Side-chain changes in a minibinder against an Activator of Hsp90 ATPase homologue

The binder covered a surface where helices, strands and loops meet, a patch of aromatic and aliphatic side chains bordered by glycines and charged residues. This surface belongs to an Activator of Hsp90 ATPase homologue 1/2-like C-terminal domain-containing protein from Alphaproteobacteria. All structures and binding outcomes here were computed, not measured in the laboratory.

Target sequence: MSIVEGTVDLTRDFDQPIAEVFAAWSSEDAQRTWGEPGEGWEMSFERFRFHVGETDICRFGPKGGPQYINENRYLLIEPEQRIVYATSLKSADRLTFAGTLAITFETTGDGTRMRLIEQGLYFDGQDDVAGHRSGWEGMLESLGKYLRGRR

Starting binder, 73 residues: SLAELVRIAREAGSWRAFYVELKRWLRRQKGGDPDDESVPVSPYEFFYLGKKVREALAAAGDTSVVDEDDLDD

Predicted starting complex, target first:
Amino acid sequence: MSIVEGTVDLTRDFDQPIAEVFAAWSSEDAQRTWGEPGEGWEMSFERFRFHVGETDICRFGPKGGPQYINENRYLLIEPEQRIVYATSLKSADRLTFAGTLAITFETTGDGTRMRLIEQGLYFDGQDDVAGHRSGWEGMLESLGKYLRGRR
Amino acid sequence: SLAELVRIAREAGSWRAFYVELKRWLRRQKGGDPDDESVPVSPYEFFYLGKKVREALAAAGDTSVVDEDDLDD
Repeated sequence: MSIVEGTVDLTRDFDQPIAEVFAAWSSEDAQRTWGEPGEGWEMSFERFRFHVGETDICRFGPKGGPQYINENRYLLIEPEQRIVYATSLKSADRLTFAGTLAITFETTGDGTRMRLIEQGLYFDGQDDVAGHRSGWEGMLESLGKYLRGRR
Repeated sequence: SLAELVRIAREAGSWRAFYVELKRWLRRQKGGDPDDESVPVSPYEFFYLGKKVREALAAAGDTSVVDEDDLDD
């Protein structure tokens, strides 16, 4: 049994104003759209509240394959400035990752600089920080495409 | 590489089959046995790479990979 710590720290510049970038996180429709896995996967928000003290729950995974559960308990929400939540992943009812995720937003001219920091613990070799970094890089690319497509 | 994964998807012919092969590929990248389920596959990386392959096929107009649940029977 093992516990390994790791940190993902990513910054992205978007051409859209902070209100649009922040709304992509605060809206269930937005998150479902930019996070959509496509055919062959299942994804659903069993709960989406986006409220301090509450836990949002997303179940996802390939159809007929392993299912993962992400739980995000919001610790701080400062509109258009910062989001902080405790976050965890389970696979087959086993906790594989637990940590804290913080997102900050600041204006860069007409656009937005967003920073995402996920720091946490990876259990029993079932997940790793390199995979989380790669995954977040891809998810933020999808966020950028989503924001550009809203025109 | 993404090009290699796109070729694997085309050969698999279905998204379900491709996701099996993607997990095997990820295990090999870690130096592990592709059939050894104890070799880790990060859920976020698995999702990300699957999505990248879908996007690459879509950008090329390639519809050769189908969802078995959507096959018209």

The binder's third helix lay across the patch, with further contacts from its second helix and loops. Each step was made on the best design so far and compared with it, and changes were carried forward only where stated.

Step 1. Together, R16D and K51Q were predicted to weaken binding. In the binder's second helix, Arg16 had only grazed target Lys63 and Gly64, while Lys51 in the third had hydrogen-bonded to the backbone of target Glu36. The variant could not be placed reliably on the target. Shorter glutamine may have failed to reach that backbone, but either change could have been responsible.

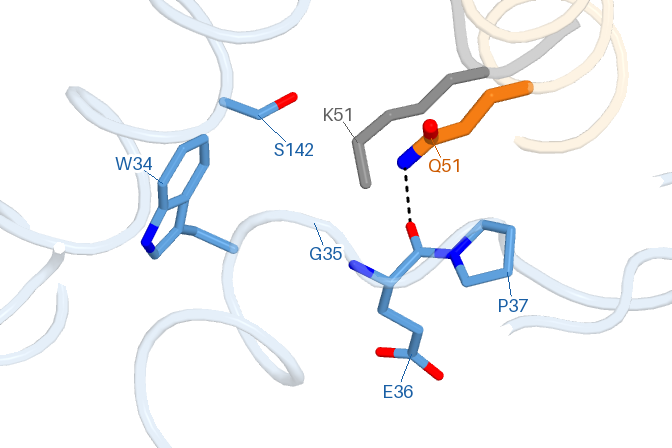
K51Q near target Trp34, Glu36 and Pro37, with the old side chain gray, the new one orange and target residues blue. Here and below, any dashes link polar atoms that lie close in one sampled model; a bond that most other predictions lack is treated as absent in the text.

Step 2. S42H weakened predicted binding. Ser42, in the loop just before the binder's third helix, had hydrogen-bonded to target Asp127 and rested against target Gly131. With histidine, no dependable binding arrangement emerged. An imidazole ring may be too bulky for a position so close to the target's backbone.

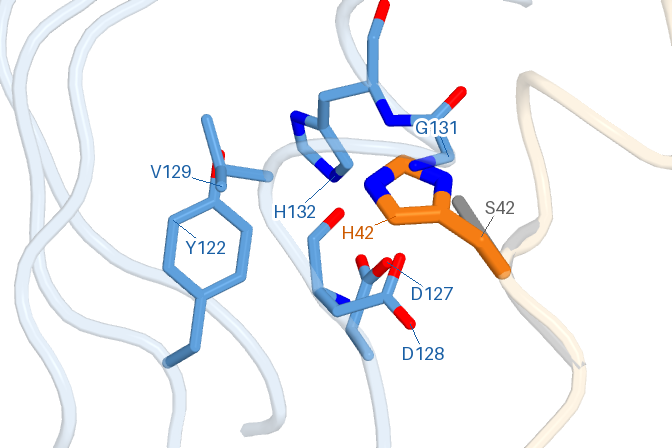
S42H, overlaid on the earlier design's pose, with target Asp127, Asp128, Gly131 and His132.

Step 3. Y19R left predicted binding about the same. From the binder's second helix, Tyr19 had lain against target Gly40, Trp41 and Pro62 and hydrogen-bonded to Trp41. Arginine kept only the Pro62 contact. However, binder Lys51 gained a hydrogen bond to the backbone of target Trp34, and binder Arg54 met target Trp41, which may have offset the loss of the ring.

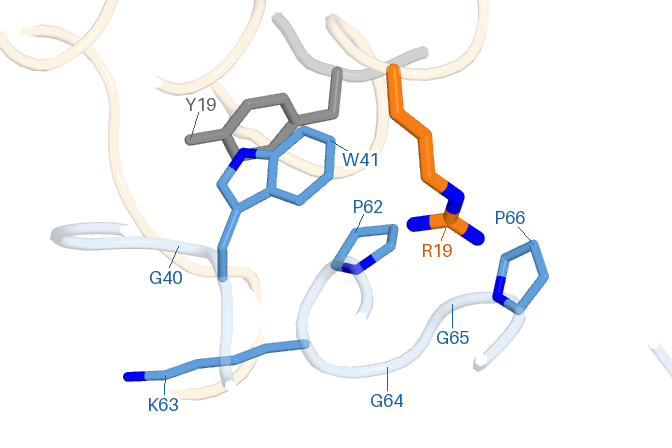
Y19R beside target Gly40, Trp41 and Pro62.

Step 4. With S42N, binding was predicted to weaken. The modelled complex was too uncertain to show what became of the serine's contacts with target Asp127 and Gly131. Asparagine can form hydrogen bonds, so polarity alone seemed insufficient, and the size and reach of the side chain probably mattered too.

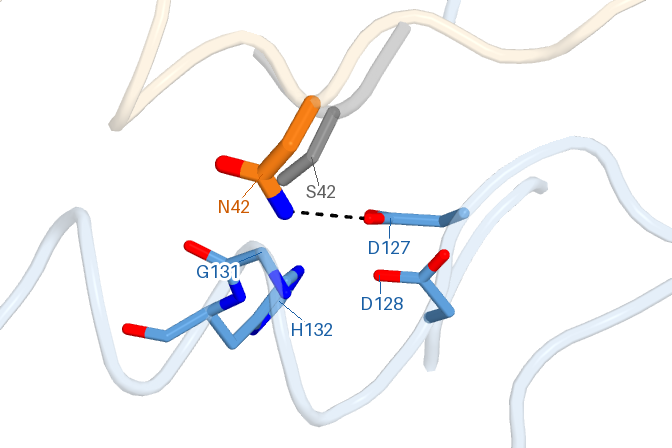
S42N with target Asp127, Asp128, Gly131 and His132.

Step 5. The single change K51L was predicted to weaken binding, and it left the binder's placement in doubt. A leucine side chain cannot donate the hydrogen bond that lysine had made to the backbone of target Glu36. Read alongside step 1, this suggested that the position suits a long, positively charged donor.

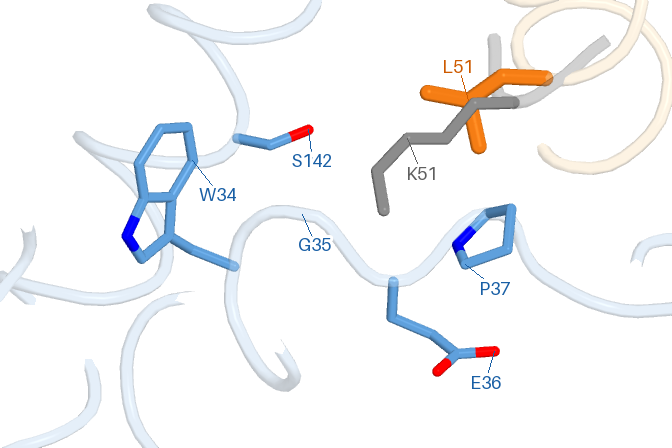
K51L near target Trp34, Glu36 and Ser142.

Step 6. L26I was predicted to strengthen binding greatly, and the variant became the best design so far. Neither leucine nor isoleucine at this position in the second helix made lasting contact with the target. Elsewhere, binder Glu45 left target Ser134 and came near the like charge of target Asp128. These contacts did not explain the gain, although the branched isoleucine may have altered packing within the binder.

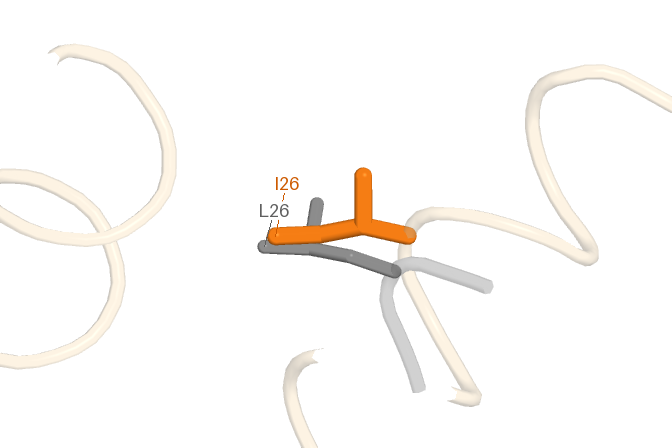
L26I, with no target residue near enough to be drawn.

Step 7. Y44H, made with Ile26 in place, weakened predicted binding. Tyr44 had reached from the third helix into a largely hydrophobic cluster of target Phe60, Leu89, His132, Trp136 and Met139. Histidine lost Phe60 but kept the rest, and its smaller, more polar ring probably filled the space less well. Binder Lys51 also gained a hydrogen bond to target Ser142, while binder Asp67 approached the similarly charged target Glu39.

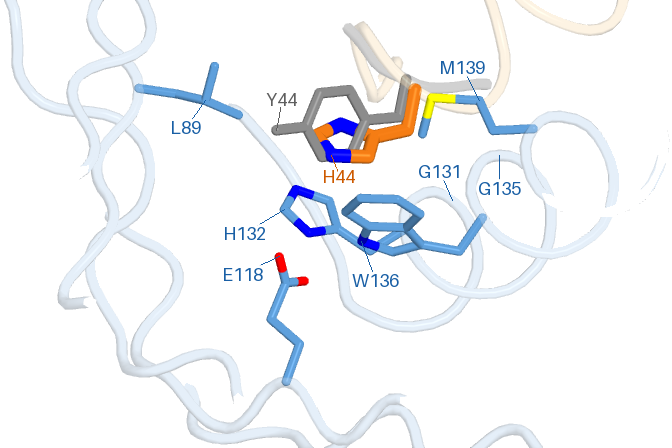
Y44H among target Leu89, His132, Trp136 and Met139.

Step 8. Binding was predicted to weaken with E45L. Leucine kept this third-helix position against target Gly131 and removed the like-charge pairing with target Asp128, and binder Lys52 gained a salt bridge to target Glu141. Yet Pro40, in the binder's loop, slipped from target Asp127 and Asp128 to Gln126. That shift may have cost more than the relief of repulsion returned.

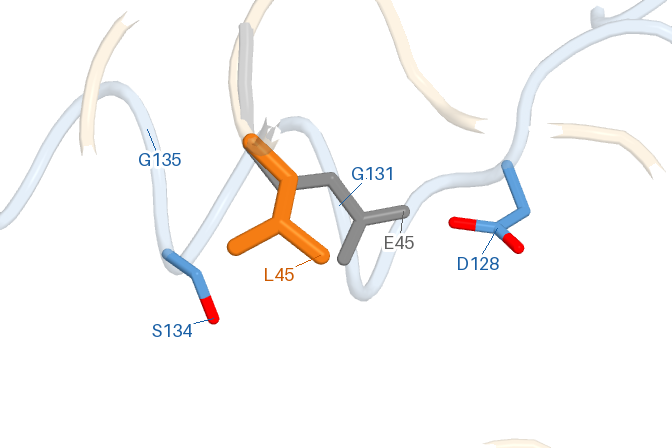
E45L beside target Asp128, Gly131 and Ser134.

Step 9. The pair P40L and E45R was predicted to weaken binding greatly. Binder Leu40 touched target Gln126, where proline had rested on Asp127 and Asp128. Binder Arg45 kept the contact with target Gly131 but formed no salt bridge to Asp128, despite its complementary charge. Losing the rigid proline may have loosened the loop, though the effects of the two changes could not be separated.

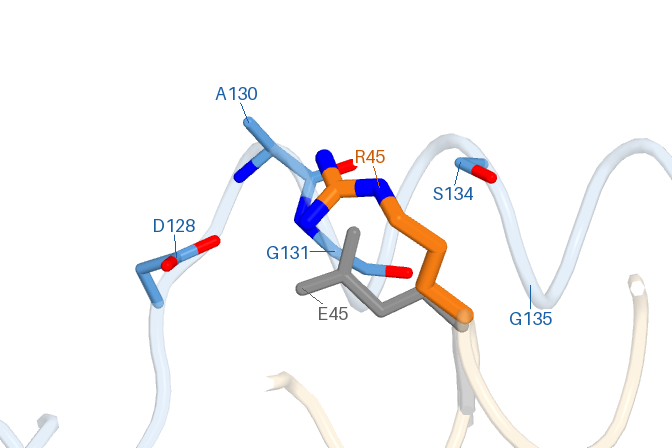
E45R near target Asp128, Gly131 and Ser134.

Step 10. Y48I and D72A together were predicted to strengthen binding greatly, and both were carried forward. In the third helix, Tyr48 had touched target Gly138 and Met139 and hydrogen-bonded to the Gly138 backbone. Isoleucine gave up that bond but covered Gly135 as well, and binder Glu45 regained target Ser134. Glycines leave a shallow face on a helix, which a compact hydrophobic side chain may fit well. Position 72, in the binder's fourth helix, had no persistent target contact before or after, but a contribution from it could not be excluded.

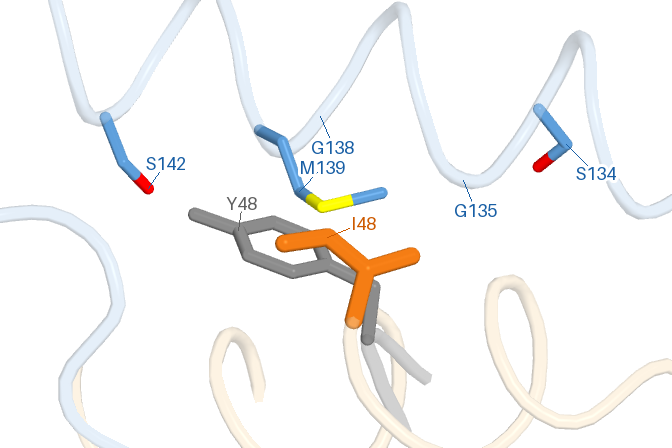
Y48I against target Gly135, Gly138 and Met139.

Step 11. Combining I48Y with V65F weakened predicted binding. The restored tyrosine touched only target Gly138, losing Gly135 and Met139, while binder loop position 65 made no stable target contact as either residue. Binder Pro43, Glu45 and Phe47 lost target Asp127, Ser134 and Met139, respectively, although binder Leu71 gained target Gly40. The result supported a preference for isoleucine at position 48, without ruling out harm from Phe65.

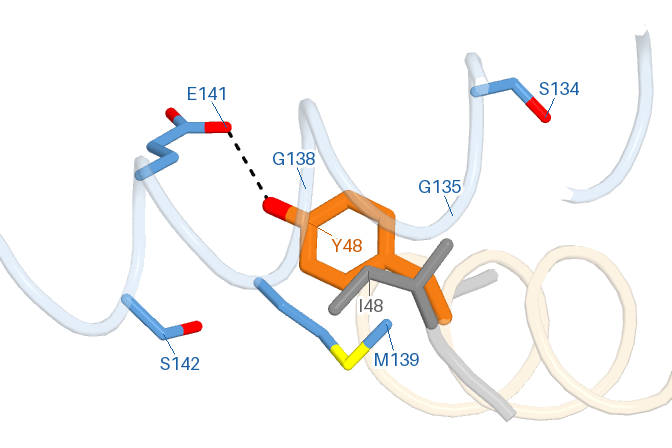
I48Y with target Gly135, Gly138 and Met139.

Step 12. V41L made little difference to predicted binding. Val41, in the binder's loop, had just brushed target Gln126. With leucine, the two backbones formed a hydrogen bond, and binder Glu37 gained a backbone hydrogen bond to the same glutamine. Binder Pro43 lost target Asp127, so the loop seemed to have traded contacts without a net benefit.

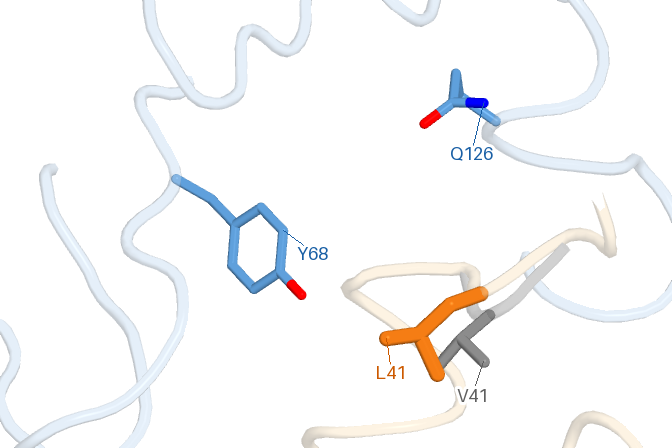
V41L near target Tyr68 and Gln126.

Step 13. W15A was predicted to weaken binding. Trp15, in the second helix, had leaned on target Glu39, whereas alanine kept no regular contact. Also lost were the hydrogen bond from binder Lys51 to the backbone of target Trp34 and the salt bridge from binder Asp67 to target Lys63. The large indole may therefore have steadied this edge of the interface.

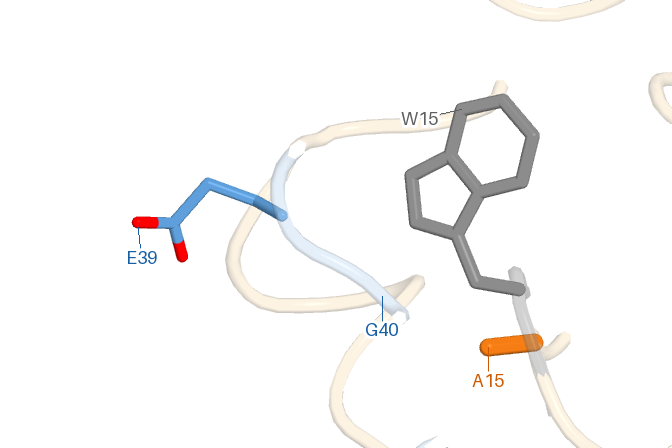
W15A beside target Glu39 and Gly40.

Step 14. Predicted binding weakened sharply with K30M. Lys30, in the second helix, had formed a salt bridge with target Asp128, which methionine scarcely reached. Binder Pro40 again moved from target Asp127 and Asp128 to Gln126, and binder Tyr19 lost target Pro62. New contacts, including a salt bridge from binder Lys51 to target Glu36, did not compensate. Because methionine is roughly lysine's size, the missing charge was the likely cause.

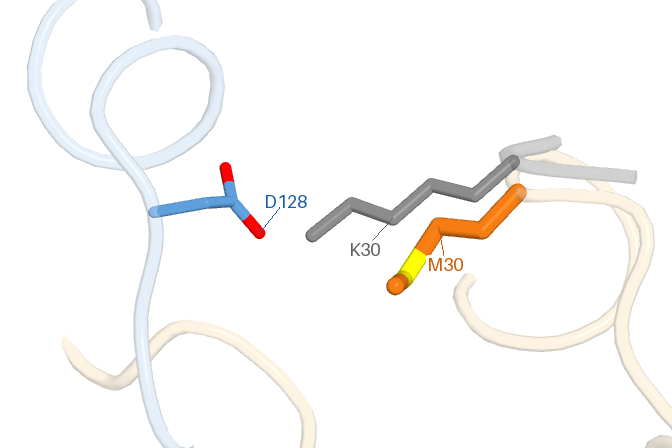
K30M with target Asp128.

Step 15. S42V was predicted to weaken binding greatly. Valine lay against target Asp127 and Gly131 but had no hydroxyl to bond to the aspartate. Binder Pro43 gained target Leu89, yet binder Lys30 lost its salt bridge to target Asp128, and binder Pro40 left both aspartates. With steps 2 and 4, this implied that the position needs both small size and a well-placed hydrogen bond donor.

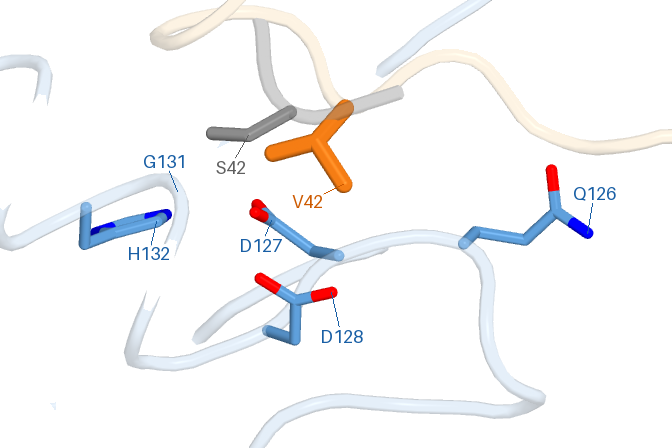
S42V near target Asp127, Asp128 and Gly131.

Step 16. R54A strengthened predicted binding and was kept. Alanine at this third-helix position touched target Gly38 and Glu39, as arginine had. Binder Lys51 gained target Gly38, while binder Pro43 and Glu45 lost target Asp127 and Ser134, respectively. Arginine had formed no salt bridge with Glu39, and a methyl group may have let the helix settle more easily against the target's loop.

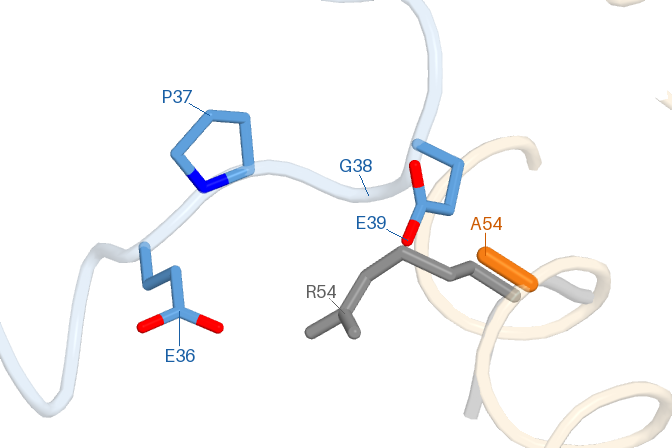
R54A beside target Pro37, Gly38 and Glu39.

Step 17. For F46N, the prediction was weaker binding. Phe46, in the third helix, had packed against target Trp41, Pro62 and Tyr68, of which asparagine retained only Trp41. Binder Tyr19 lost target Pro62 and its hydrogen bond to Trp41, and binder Tyr44 lost target Trp136. A small polar amide was probably a poor substitute among these rings, and its effect appeared to spread to neighboring side chains.

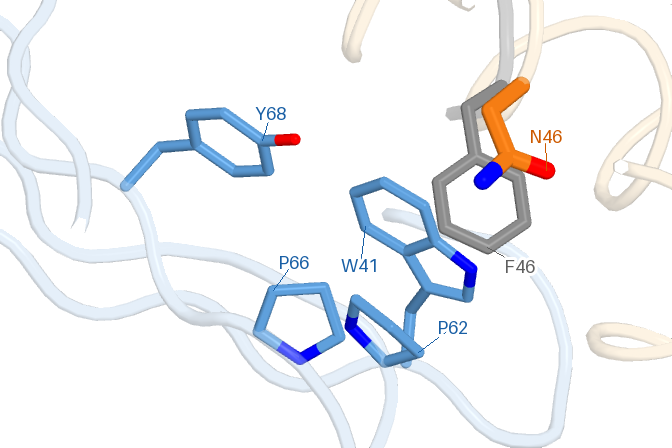
F46N among target Trp41, Pro62 and Tyr68.

The best design overall came from step 16 and carried L26I, Y48I, R54A and D72A. It was predicted to bind far more strongly than the start, and its interface was modelled with confidence.

Final binder: SLAELVRIAREAGSWRAFYVELKRWIRRQKGGDPDDESVPVSPYEFFILGKKVAEALAAAGDTSVVDEDDLAD

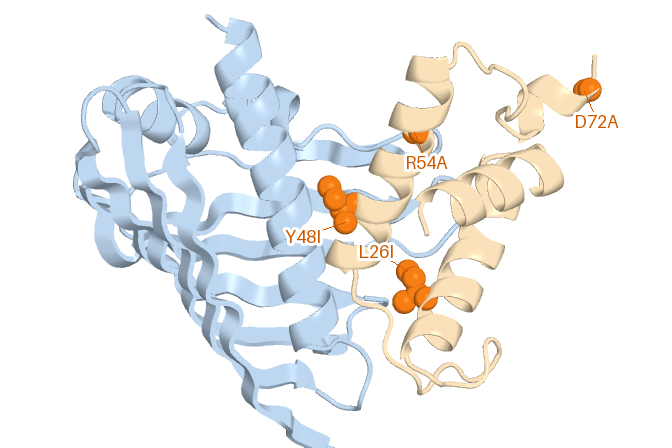
The final complex, with the target pale blue, the binder pale orange and side chains that differ from the start as orange spheres.

Against this target, the predictions favor an aromatic center. Binder Tyr44 sat among target Phe60, Leu89, His132, Trp136 and Met139, and binder Phe46 against target Trp41, Pro62 and Tyr68. The binder's Pro43 and Phe47 shared this patch but were never varied. Beside the target's glycines, the third helix appears to suit compact side chains: alanine at position 54 and, less certainly, isoleucine at 48. In the second helix, the predictions favor bulky Trp15 and, for reasons the contacts did not reveal, Ile26.

At the rim, they favor binder Lys30 paired with target Asp128, the small hydroxyl of binder Ser42 bonded to target Asp127, and binder Lys51 reaching the backbone of target Trp34 and Glu36. Binder positions 19 and 41 each tolerated the replacement tried. The changes to avoid are smaller polar residues in the aromatic center, loss of these polar anchors, and those that draw binder Pro40 away from the target's aspartates, even when they remove an apparent charge clash.